Design review of a minibinder against the lipoprotein Blc

The starting design was a helical minibinder of 88 residues, modelled with its first three helices against a largely hydrophobic surface of Blc, an outer membrane lipoprotein from Pseudomonadota. All structures and binding changes described here were computed, and none was measured.

Target sequence: MHPLRKAAVSVLLCLGATQALAETPSTPPPLASVASLDVQRYMGKWYEISHYPNWFQKKCQGASRAEYALKDNGEVQVVNRCRLENGETNVASAVGRQVGGADSARLKVSFAPAWLSFIPAVWGDYWVVDLDPEYSLVAVSEPKREYLWVLSRTPQVDAARYTALLARLEGLGFDVSKLVTTKQMD

Starting design: MNREEALDAAERILETMLRHYREHGEIPTYNIIKKTMAIMYMNEGDAADELRERVAETLDRKQAPARGSKEGLVELVEDILEAARESR

Folding the sequences together gives this model.
């Protein structure tokens, strides 16, 4: 009487599951945001560490950073800054709203004035897709994975922490080779 | 969202800006117009590729007058609206 023979039958059943896992789709699964976000804790300054190239940041030469503040009405004040080629600081203000509840990691963001805010197309998705327990290193994207930002509380990030984040982003279906490092020094 | 919806959204945004200027004498700055159009592109993805390219060209061409006066901003918005209408 050998328990190994019953285990051998169980191993054969696992082979079917193994073959299902061997299928590597070229299309990643739908992107998920983190399960919850403490929005008040998320507020404050965030330095951009890297981003996917995009046409609206082409003029930024470096020093890209965001500052978030929770307003009395529950919306988020967003102030983005970057250094331009001429050395001046570009400043852009936006409003963020959580969607899906007070602990949601999904926001909508708009730079439009209030009298345009009724138009849904002026609001863009802002999804927190990776965040450490200390709220010090974050990745932000949107449902199509066409945009990606890595932000940190500090202008420099430990290389091991950054490498680990990139590996997690690959696991989420991002092509991390597209990331361009943001120059945070003068 | 499809291409026609993207063009409709662009026209709605730009027409609202021009109506607000006529009624209140207020028009967004160059940077606000640029960022608002960029968000619209993020929402539309590939469906808005042609419009995005025309918007980017128009923003570059009209930057100096748009940063110099409200009249330059109005002209910028009018030119983007024309590009959207011509893209149908």

The binder's first helix lay along target Trp115, Leu116, Phe118 and Ile119. Its second helix ran across target Phe111, Val122, Trp55 and Phe56 and reached Lys144 and Tyr147, while its third also touched target Trp55. Each mutant was made from the running best, initially this design, and compared with it. All mutations were in the binder.

Tyr41→Leu/Leu59→Ser greatly reduced predicted binding. Binder Tyr41, in the second helix, and Leu59, in the third, had both rested against target Trp55. The mutant could not be placed reliably on the target. Smaller side chains probably left the tryptophan less well covered, although neither mutation was tested alone.

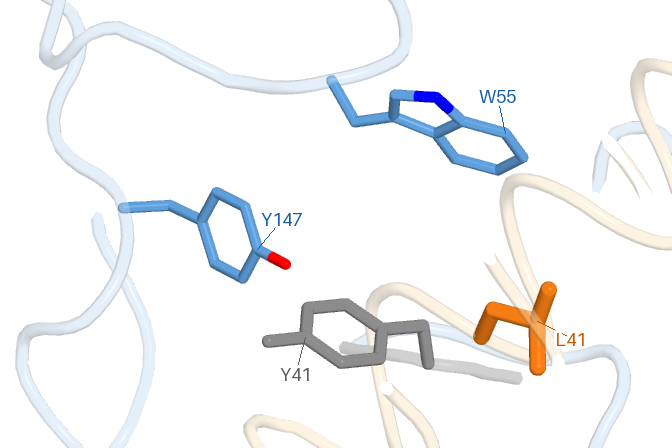
Tyr41→Leu is shown near target Trp55 and Tyr147, with the old side chain gray, the new one orange and target residues blue. In every panel, a dashed line is a polar contact in that particular model; the description keeps to bonds found in a majority of the models.

Tyr30→Glu was predicted to impair binding severely. This second-helix tyrosine had only grazed target Lys59, and the mutant had no dependable pose, so direct contacts did not explain the loss. The ring may have supported the binder's own fold in a way that a charged glutamate could not.

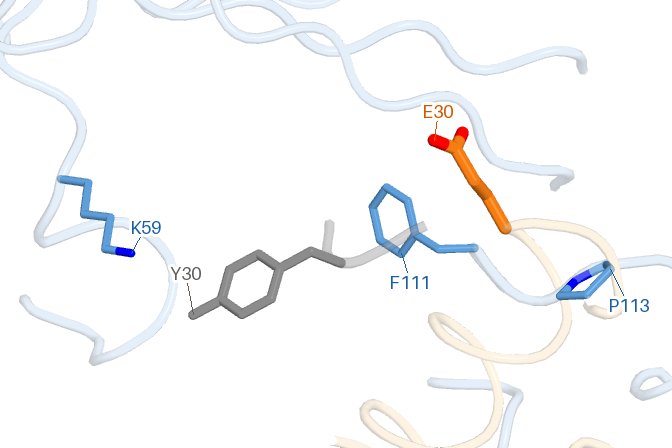
Tyr30→Glu is overlaid on the earlier pose, beside target Lys59, Phe111 and Pro113.

With Ile39→Phe/Met42→Asp, computed binding went down sharply. In the binder's second helix, Ile39 had nestled against target Phe111, Val122, Trp123 and Gly124. Binder Met42 had met target Phe56, Tyr147 and Trp149 and made a backbone hydrogen bond to Lys144. No trustworthy complex emerged. A rigid ring may have crowded the first site, or a carboxylate may have been costly to bury among the aromatics of the second.

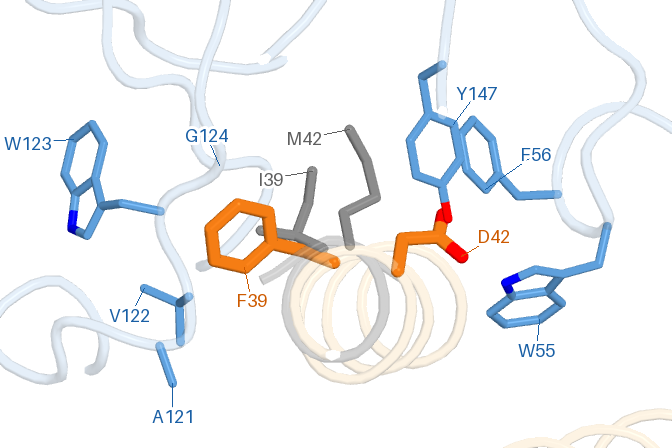
Ile39→Phe/Met42→Asp is overlaid on the earlier pose, among target Phe56, Val122, Trp123 and Tyr147.

His20→Trp/Asn43→Glu gave a large predicted loss. His20, in the binder's first helix, had leaned on target Trp115 and hydrogen-bonded to it. Asn43, in the second, had hydrogen-bonded to the backbone of target Ala121 and Trp123, with a further backbone bond to Lys144. The mutant's placement was uncertain. Glutamate lacks the donor group of asparagine and tryptophan is much bulkier than histidine, so either could have disrupted these bonds.

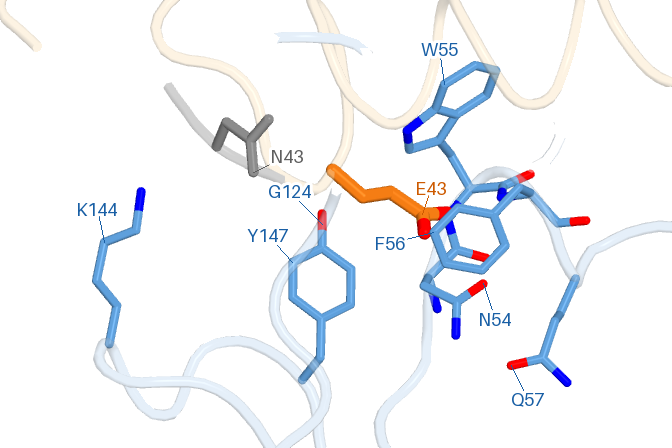
Asn43→Glu is overlaid on the earlier pose, near target Phe56, Gly124, Lys144 and Tyr147.

Glu44→Ala greatly improved predicted binding. This second-helix position made only glancing contact with target Lys144 before and after, so no new contact accounted for the gain. Alanine favors helices, and it may also have spared the binder the cost of partly burying a charge at the edge of the interface. The mutant became the running best.

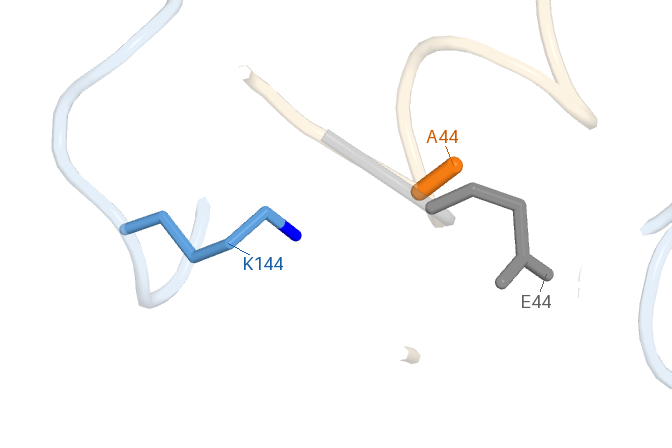
Glu44→Ala is shown beside target Lys144.

Computed binding fell steeply with Ile13→Trp/Met17→Tyr. On the binder's first helix, Ile13 had fitted against target Leu116, Ile119 and Val122, and Met17 against target Trp115 and Leu116. The mutant found no convincing position. Both replacements could offer hydrophobic surface, so the likelier problem was that one or both rings were too large for the space.

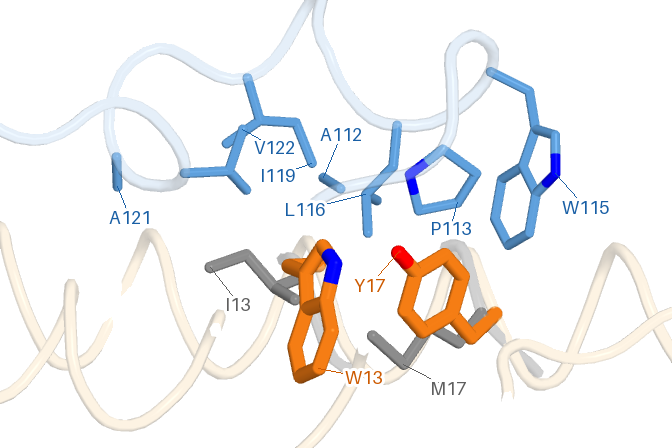
Ile13→Trp/Met17→Tyr is overlaid on the earlier pose, facing target Trp115, Leu116, Ile119 and Val122.

Met42→Phe reduced predicted binding. The methionine had lain against target Phe56 and Tyr147. Phenylalanine kept Tyr147 and the backbone bond to target Lys144, but exchanged Phe56 for packing against the target's charged Glu142, Lys144 and Glu146. Elsewhere, binder Ile39 lost target Gly124 and binder Arg52 lost target Trp55, while binder Pro28 and Lys35 gained contacts. The flexible methionine apparently suited this aromatic site better than a ring did.

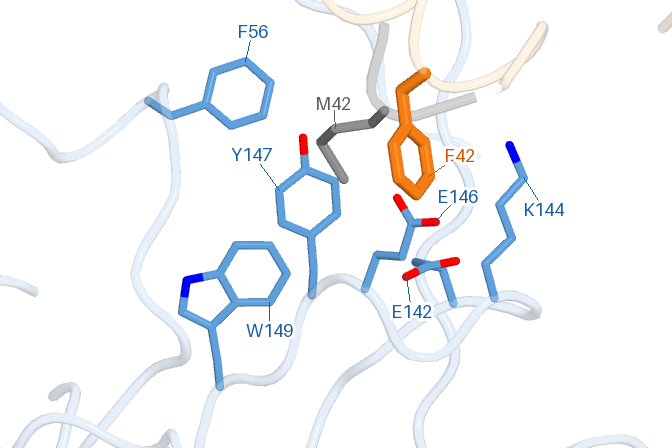
Met42→Phe is shown among target Phe56, Glu142, Lys144, Glu146 and Tyr147.

Ala47→Leu brought a large predicted loss. Neither residue made a lasting contact with the target from this position, in the loop between the second and third helices. Binder Ala56 did lose its contact with target Trp55, which suggests that the larger side chain disturbed the loop and shifted the third helix.

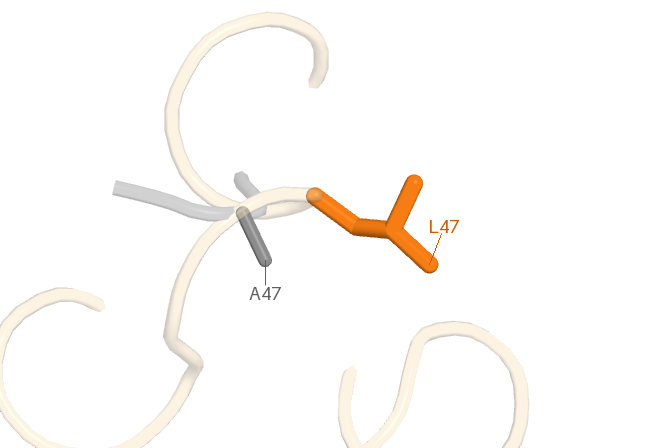
Ala47→Leu is shown with no target residue close enough to draw.

Arg12→Leu left predicted binding essentially unchanged. Both side chains reached target Ile119 from the first helix, suggesting that the contact depended on the hydrocarbon part of arginine rather than on its charge. The running best kept Arg12.

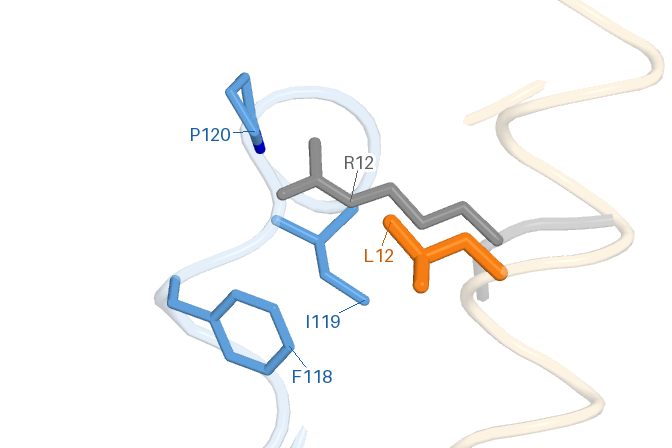
Arg12→Leu is shown beside target Phe118, Ile119 and Pro120.

After Arg52→Ser, computed binding stayed about level. The third-helix arginine had rested on target Trp55, which serine scarcely reached. Meanwhile binder Lys34 gained contact with target Phe56, and binder Asp60 formed a salt bridge with target Lys59. These may have offset the lost packing, or the arginine may have contributed little. The mutation was not kept.

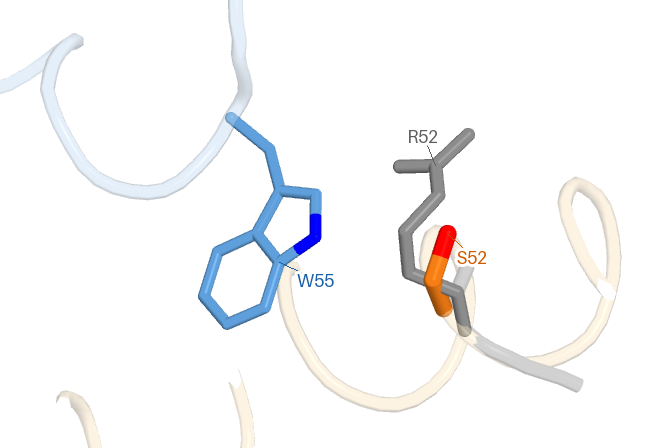
Arg52→Ser is shown next to target Trp55.

Ile13→Leu/His20→Tyr was predicted to impair binding strongly. Leucine retained target Leu116 and Ile119 but lost Val122. Tyrosine lay against target Trp115 as histidine had, and binder Tyr41 regained contact with target Trp55. These shifts were modest for so large a loss. The branching of isoleucine or the compact ring of histidine may have mattered, but the paired mutations could not distinguish them.

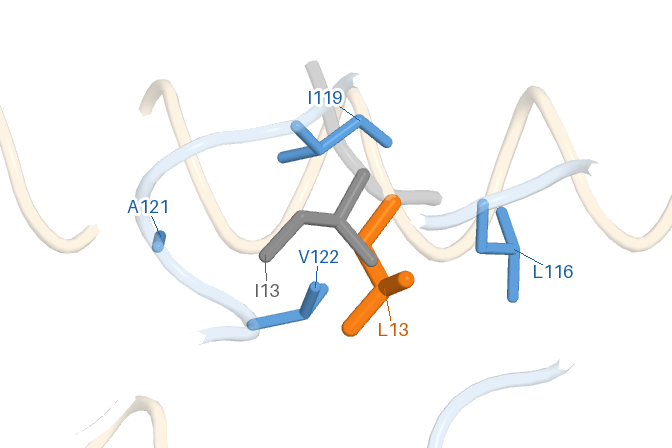
Ile13→Leu is shown with target Leu116, Ile119, Ala121 and Val122.

Ile32→Gln/Lys35→Met, both in the second helix, gave a predicted gain. Position 32 only brushed target Phe111 and Pro113 with either side chain. Binder Lys35 had contacted target Phe111, whereas methionine spanned both Phe56 and Phe111. Binder Asn31 and Lys34 gained hydrogen bonds to the backbone of target Val91 and Phe56 respectively, and binder Pro28 met target Pro113, although binder Thr16 and Met17 lost target Trp115. An uncharged side chain between the phenylalanines was a plausible cause, but its effect was not separated from that of the glutamine. Both mutations joined Ala44 in the running best.

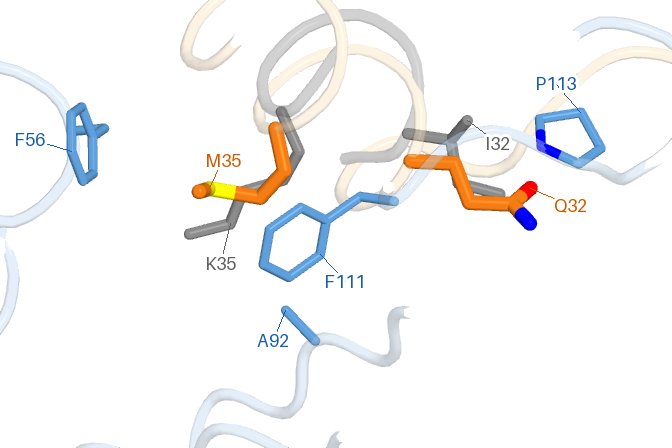
Ile32→Gln/Lys35→Met is shown with target Phe56, Ala92, Phe111 and Pro113.

His20→Leu/Asn43→Trp sent computed binding far down. Binder His20 had hydrogen-bonded to target Trp115, and binder Asn43 to the backbone of target Ala121 and Trp123. The mutant yielded no reliable complex. A leucine side chain cannot form hydrogen bonds, and tryptophan was probably too bulky to stand in for a small amide, so either change could have been responsible.

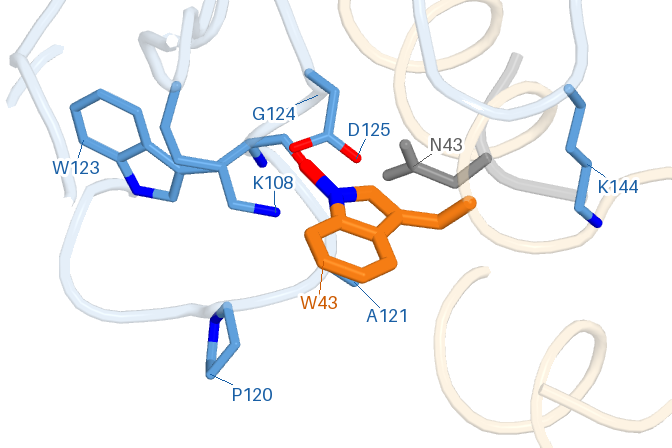
Asn43→Trp is shown near target Pro120, Ala121, Trp123, Gly124 and Lys144.

Asp46→Arg made no appreciable difference to predicted binding. The aspartate, in the loop after the second helix, had sat near the similarly charged target Glu146. Arginine removed that pairing but hardly touched the glutamate, and water may have screened the original repulsion anyway. Asp46 stayed in the running best.

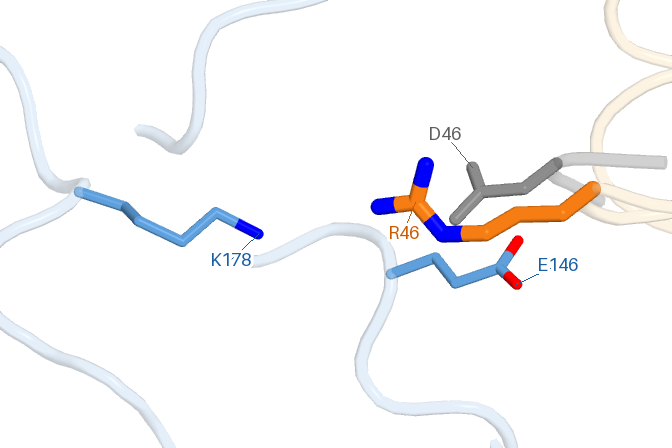
Asp46→Arg is shown with target Glu146 and Lys178.

Predicted binding was about the same with Thr36→Ile/Ala83→Glu. In the binder's second helix, Thr36 had touched target Val122, while isoleucine met target Phe111, Ala112 and Leu116 instead. Binder Thr16 also regained target Trp115. Position 83, in the fourth helix, had no persistent target contact in either form. One set of hydrophobic contacts seemed to have replaced another of similar value, and neither mutation was carried forward.

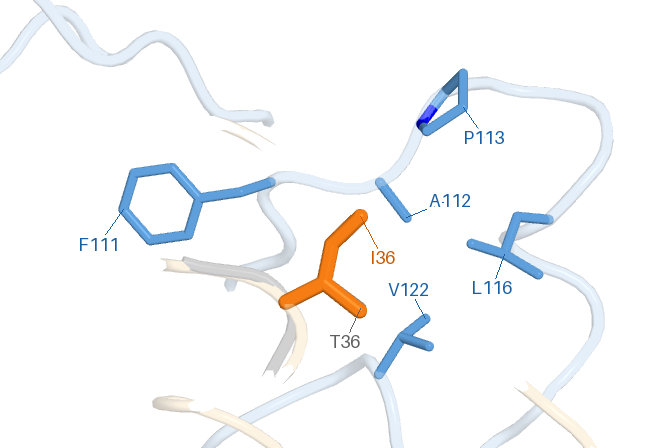
Thr36→Ile is shown among target Phe111, Ala112, Leu116 and Val122.

The best design overall carried Ile32→Gln/Lys35→Met/Glu44→Ala. Its predicted binding was greatly improved over the start, and its interface was modelled with confidence.

Final design: MNREEALDAAERILETMLRHYREHGEIPTYNQIKMTMAIMYMNAGDAADELRERVAETLDRKQAPARGSKEGLVELVEDILEAARESR

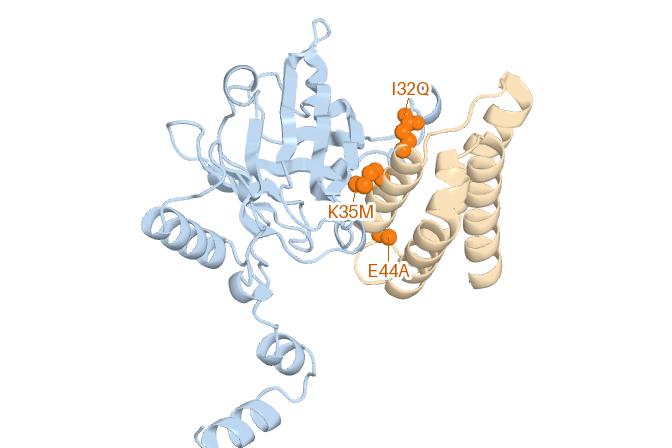
The final complex is shown with the target pale blue, the binder pale orange and the side chains that differ from the start as orange spheres.

The predictions favored a binder that covered the exposed hydrophobic residues of Blc with moderately sized aliphatic side chains. In the second helix, these were Met35 against target Phe56 and Phe111, Ile39 against target Phe111 and Val122, and Met42 against target Phe56 and Tyr147. In the first, Ile13 and Met17 covered target Leu116, Ile119 and Val122. Compact polar residues supplied hydrogen bonds, notably binder His20 to target Trp115 and binder Asn43 to the target backbone. Most of these positions were changed only in pairs, so their individual requirements remained inferences. Single mutations supported methionine over phenylalanine at 42 and alanine over glutamate at 44.

The predictions argued against larger aromatic residues at binder positions 13, 17, 20, 39, 42 and 43, against acidic residues at 30 and 42 to 44, and against shrinking Tyr41 and Leu59 together beside target Trp55. Binder positions 12, 36, 46, 52 and 83 tolerated the replacements tried, without gain. Binder Tyr30 and Ala47 were best retained despite having little or no contact with the target, perhaps because they helped hold the binding helices in place.